# Mutating a nanobody against a bacterial TIR domain

The starting design is a nanobody modelled against a largely helical surface of a bacterial TIR domain-containing protein. All structures and outcomes described here are computed, not measured.

Target sequence: MKVFISHAEADEELAKRIADTLQNAGLEVWDHRREILPGDNWADKVAQALRESNAMVVLLTPAALHSSWVRREIEYALGQKTYSKRLIPVLVGPPEEISEDDVPWILRYLNMIRLTKPEQKKNLKEITEALLAVAEA

Starting nanobody: QLQLVESGGGLVQAGGSMRLSCAASGSIIGYPMGWHRQAPGKQRELVAAIVGDFTIDDDSVKGRFTISRDNTKNTVYLQMNSLKVEDTAVYYCARGPLFETSDAFYWGQGTQVTVSS

The two are predicted to dock like this:
């Protein structure tokens, strides 16, 4: 199982911590820092990563909900059987900071995780557990 | 306007099976399609949804109901097995938006499913 983390640019540091947590648990994570070299077409590399991955964690923040890139990445995963049951929406922050009403309706019916205090490493384990639960064949 | 017409509802014994159909007057390709239900005195709730080959089902029907689609007929199906009295409801077909929260949901008029013991 190879995991793609969809996130807005503003959420890069959180995405890095989640990627490290998943990798430490033995999951393969696509990492743009290693996969994209100077001179590469960034959009082509991301498109390739989406095709090669078969699980997605999407960080739902106000910035992400307004990101056309995040929307296109989610649309890709929702169109692919390979991502079935392996798309994990992560709602970042408490309800007063991010409303479930702003989340696309189809994502609200997936197994969403609310990450209320993302700065605490123990809170990232729920994402790992969700992915490991769906990783079995 | 897109129109959705449900069929296949009726009376069934507990433990039985039933298949609902939802015929769309236009294309359903690329849209999330879903089955919702509303029992007496309860709010309407999603039962199952499908986007392309990606499917979602509610825990209350887990393993008993299967959503599918036939794009050549613009039709969505709900296969219901091992029916329980608690499944008694009006079942609605819907086409929802994928991302545009301002886009309209389209609803059918509903079909009654009654499960007797």

Residues are numbered sequentially along each chain, not by an antibody scheme. In the binder's CDR2 loop, V51, F54 and I56 cover a hydrophobic patch that includes target L78, Y83, I106 and L110. Binder P32, P97 and F105 gather around target W105. In CDR3, F99 rests against target R71, I74, E75 and P104, while binder E100 forms a salt bridge with target R71.

Each step mutates the parent, meaning the best design so far, and is compared with it.

## Step 1: F54A+G96F

What happens when CDR2 loses an aromatic ring and CDR3 gains one?

Result: The variant is predicted to bind far more weakly. Alanine cannot fill the space of F54 among target L78, Y83, L87 and L110, and a ring replacing G96 might crowd target W105. No reliable pose emerges, and either mutation could be responsible.

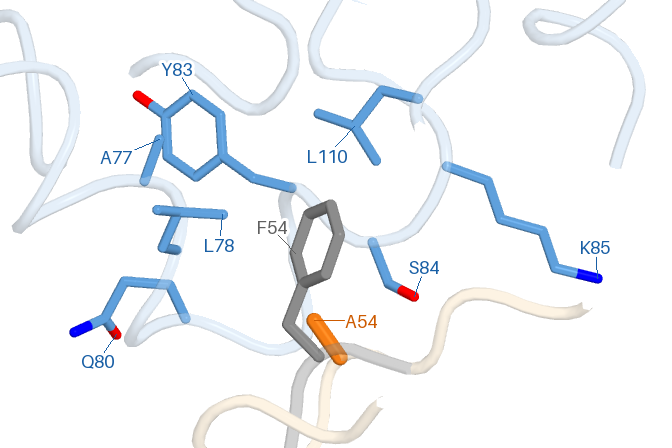
F54A laid onto the parent's pose, with the old side chain gray, the new one orange and target residues, including L78, Y83 and L110, blue. Only one of the repeated predictions is pictured each time, with dashes for its possible hydrogen bonds; the text goes by what most predictions agree on, which may be fewer bonds.

## Step 2: E100S

What does a short, neutral serine do at this CDR3 position?

Result: Predicted affinity decreases. Serine cannot reproduce the salt bridge to target R71, a plausible cause, although the variant's placement is uncertain.

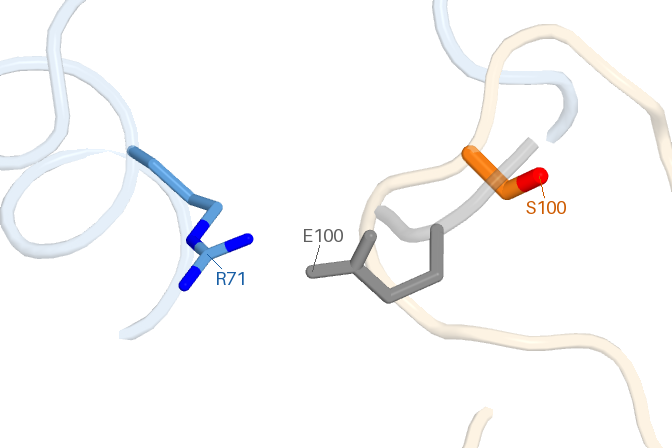
E100S beside target R71.

## Step 3: P32G

How does the starting design respond to glycine in CDR1?

Result: It is predicted to bind worse. The proline ring lies against target W105, and this parent may depend on its contact or stiffness. There is no dependable pose to confirm that.

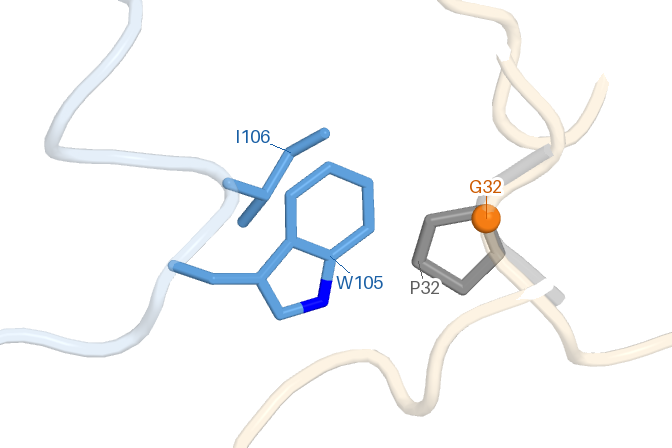
P32G with target W105 and I106.

## Step 4: P32W+L98I

What about tryptophan there, together with isoleucine in CDR3?

Result: The pair is predicted to impair binding. In the parent, P32 meets target W105 and L98 meets target E75. Tryptophan may be too bulky, but the new contacts are unresolved and the two effects cannot be separated.

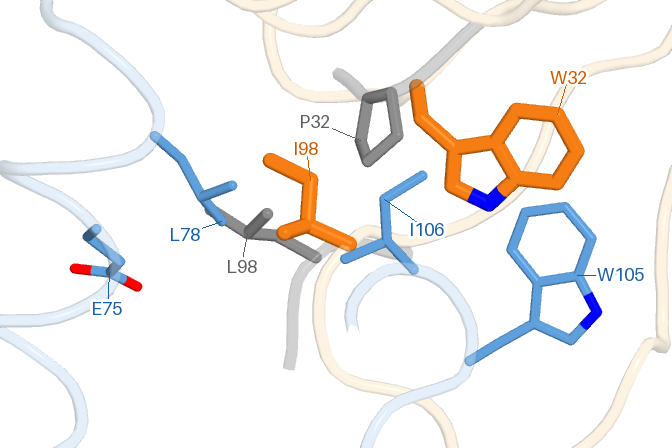
P32W+L98I with target E75, L78, W105 and I106.

## Step 5: F54L+L98I

How does the same isoleucine fare alongside leucine in CDR2?

Result: Predicted affinity falls, so the starting design remains the parent. Leucine is hydrophobic but may cover target L78, Y83 and L110 less fully than a flat ring. With two mutations and no trustworthy pose, this is tentative.

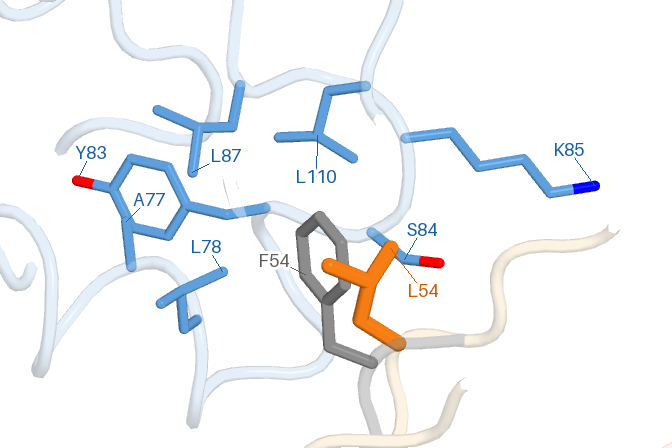
F54L among target L78, Y83, L87 and L110.

## Step 6: D53A+P97E

What follows from removing an acid in CDR2 and adding one in CDR3?

Result: The design is predicted to bind more tightly and becomes the parent. Whereas D53 simply leans on target K81, A53 lies along target G79, Q80 and K81 and makes a backbone-to-backbone hydrogen bond with target L78. Binder E97 keeps proline's backbone hydrogen bond to target W105, though not its packing.

Elsewhere, binder E100 trades its salt bridge for a backbone bond with target W105, which gains contact with binder A49 and loses binder F105. Binder L98 also reaches target L78. The loops appear to settle differently, and neither mutation can be credited alone.

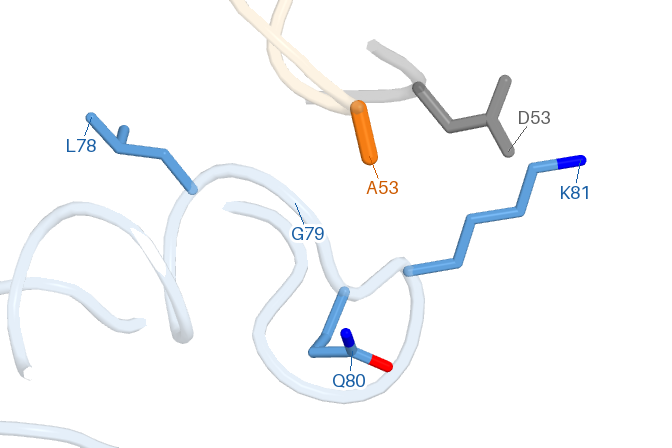
D53A along target L78, G79, Q80 and K81.

## Step 7: E97R

Does reversing the charge at binder position 97 matter?

Result: Arginine is predicted to bind worse, and glutamate stays. Both make the backbone hydrogen bond to target W105, so direct contacts do not explain the difference.

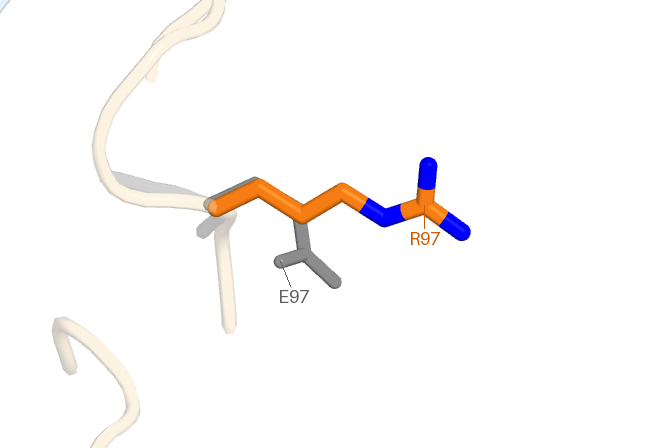
E97R, with no target residue near enough to be drawn.

## Step 8: F54W+S102M

What comes of larger side chains in both CDR2 and CDR3?

Result: Predicted affinity is about the same, and the parent is retained. W54 adds hydrogen bonds to the backbone of target A77 and Q80. M102 lies against target W105 and Y109, where serine only grazed W105. However, binder E100 and T101 lose their backbone hydrogen bonds to target W105 and R108, possibly cancelling the gains.

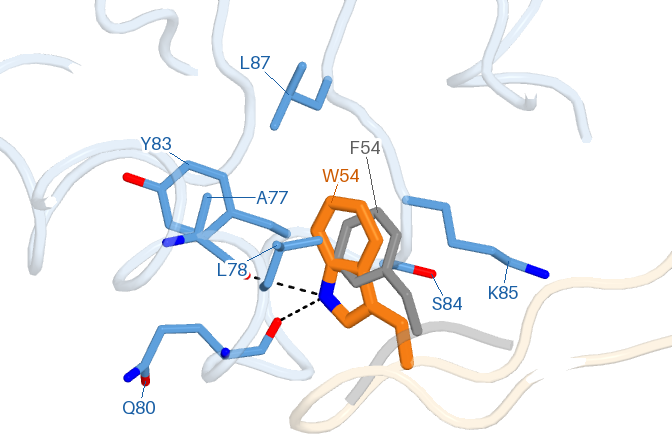
F54W with target A77, L78, Q80, Y83 and neighbours.

## Step 9: L98I

What does this isoleucine do by itself?

Result: L98I is predicted to improve binding and is carried forward. Leucine packs against target E75, L78 and I106, whereas isoleucine only brushes these and target P104 and W105. The contacts offer no clear explanation, though branching nearer the backbone might steady CDR3. The losses in steps 4 and 5 may therefore reflect the partner mutations or the earlier parent.

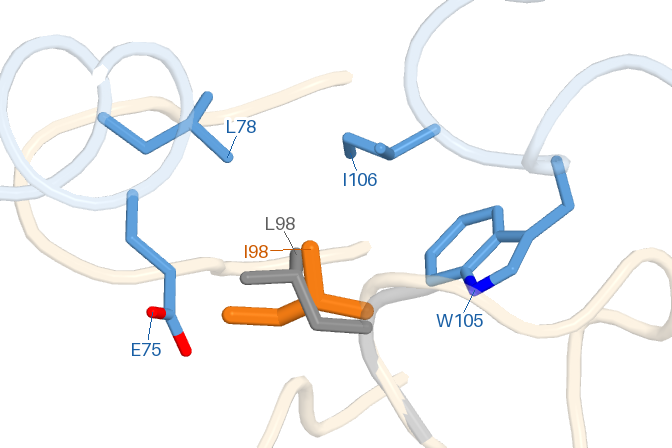
L98I near target E75, L78, W105 and I106.

## Step 10: A49T+S102M

How does the binder fare with more bulk around target W105?

Result: It is predicted to bind more weakly. T49 keeps alanine's contact with target W105, and binder M102 and F105 join it. Yet binder E100 loses its backbone bond to that tryptophan, while binder A53 and T101 lose contact with target Q80 and D102, respectively. The E100 bond disappears in both S102M variants, hinting that methionine displaces CDR3.

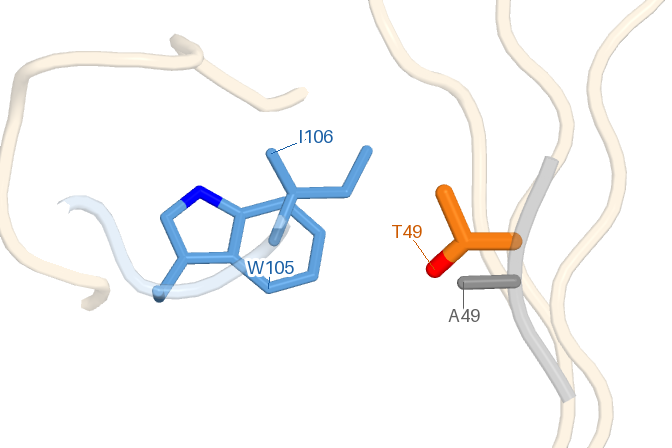
A49T beside target W105 and I106.

## Step 11: A53T+T101Y

What if two residues that form backbone hydrogen bonds grow larger?

Result: Predicted affinity decreases sharply. In the parent, A53 bonds to target L78, while T101 bonds to target R108 and touches target D102. Either replacement could disturb these close approaches, but the variant cannot be placed with confidence.

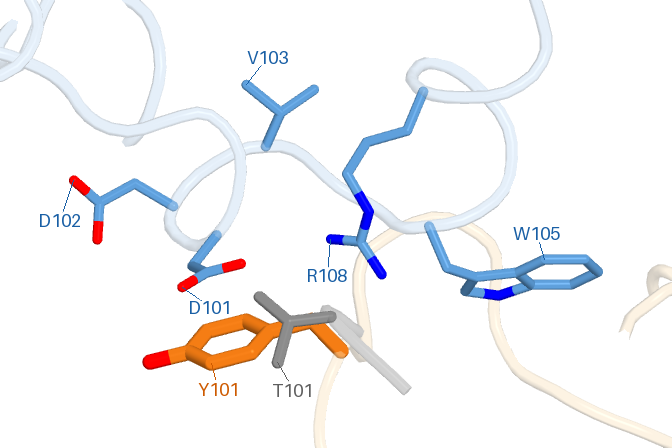
T101Y with target D101, D102, V103, W105 and R108.

## Step 12: I56Y+D103F

What is the effect of a new aromatic ring in each of CDR2 and CDR3?

Result: This design is predicted to bind far worse. I56 touches target I106 and Y109, but tyrosine keeps only Y109. Binder F103 contacts target W105 as aspartate did, and binder T101 gains target D101. Lost hydrophobic packing on I106 may contribute, although neither mutation is tested alone.

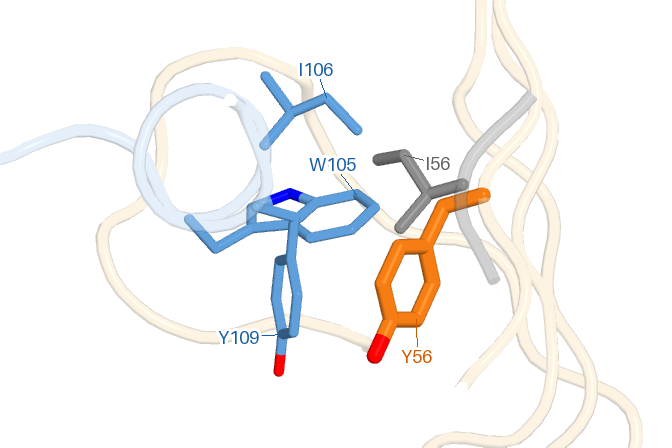
I56Y with target W105, I106 and Y109.

## Step 13: A53Q+I98N

How do polar amides compare with two nonpolar side chains?

Result: They are predicted to impair binding severely. Q53 preserves the backbone bond to target L78 and still lies along the adjoining loop. N98 loses isoleucine's light contacts with target L78, P104, W105 and I106, grazing only E75. Asparagine may suit those nonpolar surroundings poorly, though glutamine could share the blame.

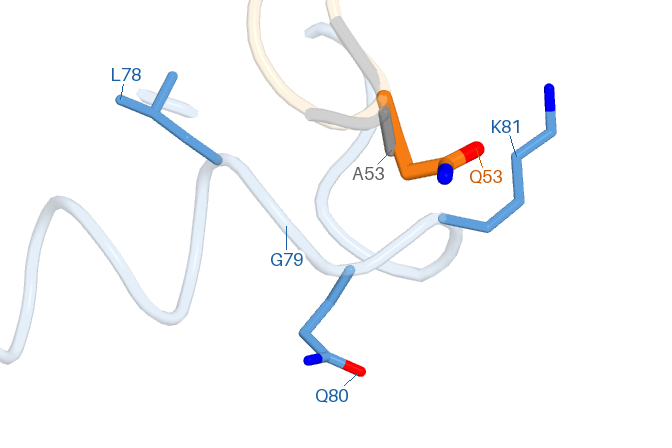
A53Q along target L78, G79, Q80 and K81.

## Step 14: I98V

Does shortening this CDR3 side chain by one carbon make a difference?

Result: Predicted binding is essentially unchanged, and isoleucine stays. Valine loses a faint contact with target E75 but still skims target L78, P104, W105 and I106. Its similar branching and hydrophobicity may be enough.

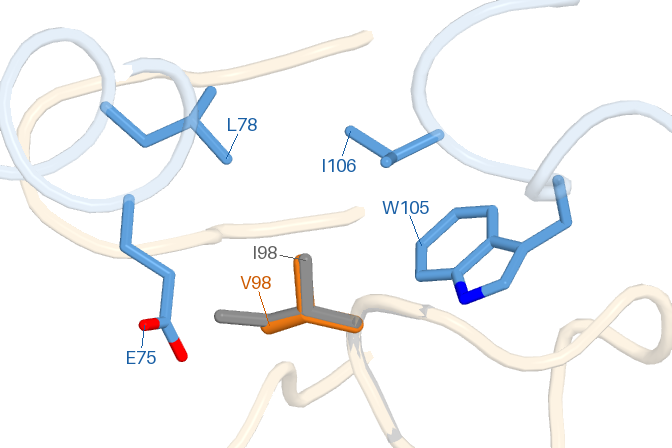
I98V near target E75, L78, W105 and I106.

## Step 15: G52L+G96A

What happens when two loop glycines acquire side chains?

Result: Predicted affinity increases, and both mutations are kept. In CDR2, L52 rests on target L78 and G79, which glycine hardly reached. In CDR3, A96 makes a new contact with target W105. Binder F54 also gains target A77, and binder I98 settles against target E75. Either mutation may help by filling a gap or limiting loop flexibility.

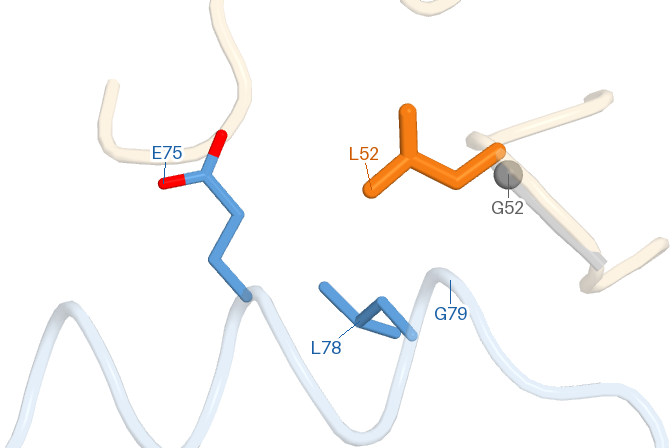
G52L with target E75, L78 and G79.

## Step 16: P32G

How does the CDR1 glycine from step 3 behave in the current parent?

Result: This time it is predicted to bind more tightly, and it is kept. Glycine gives up most of proline's contact with target W105, but binder I98 gains a backbone hydrogen bond to that residue. Packing on target E75 passes from binder I98 to L52. With binder A96 now against W105, the proline may be dispensable, and removing it may let the loops adjust.

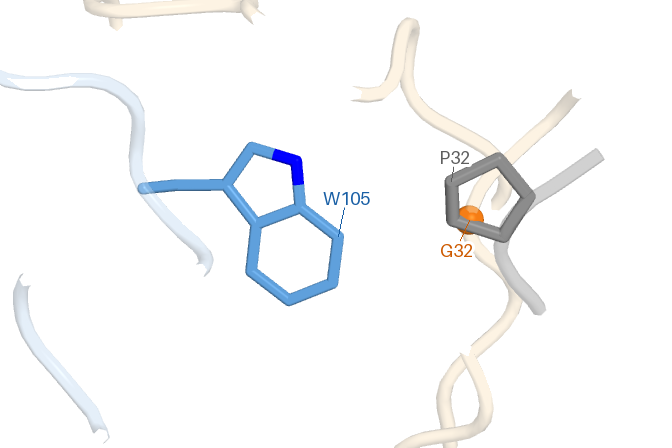
P32G beside target W105.

## What does this target want from a binder?

The best design carries P32G+G52L+D53A+G96A+P97E+L98I. It is predicted to bind far better than the start, with a confidently modelled interface.

Final nanobody: QLQLVESGGGLVQAGGSMRLSCAASGSIIGYGMGWHRQAPGKQRELVAAIVLAFTIDDDSVKGRFTISRDNTKNTVYLQMNSLKVEDTAVYYCARAEIFETSDAFYWGQGTQVTVSS

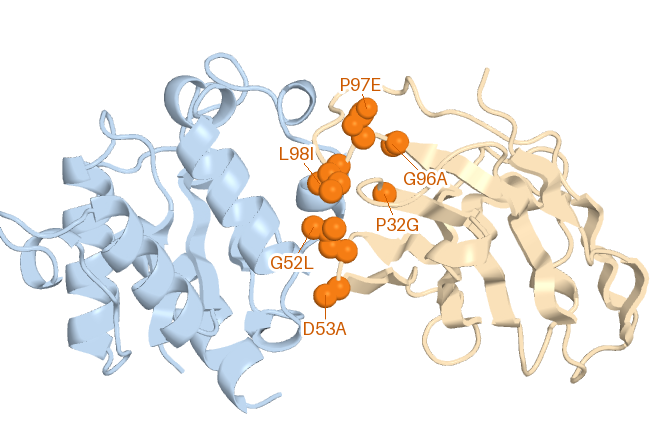
The final complex, with the target pale blue, the binder pale orange and side chains that differ from the start as orange spheres.

The predictions favor hydrophobic packing supported by backbone hydrogen bonds at two sites. Around target L78, they favor leucine at binder position 52, a small residue at 53 whose backbone bonds to the target, and a large aromatic at 54. Nearby, aliphatic binder I56 covers target I106 and Y109.

Around target W105, they favor compact nonpolar side chains at binder positions 49, 51 and 96, with backbone bonds from 97, 98 and 100. Glutamate is preferred to arginine at 97, and isoleucine or valine suits 98. Binder F99 supplies a ring against the target's R71 helix, and binder T101 a backbone bond to target R108.

The predictions discourage shrinking binder F54, making position 98 polar, or adding rings at 32, 56, 96, 101 or 103, although all of this evidence comes from paired mutations. Extra contact brings no predicted gain in the variants that give up CDR3 backbone bonds. Preferences also depend on the parent: as P32G shows, a rejected mutation can deserve another try once its surroundings change.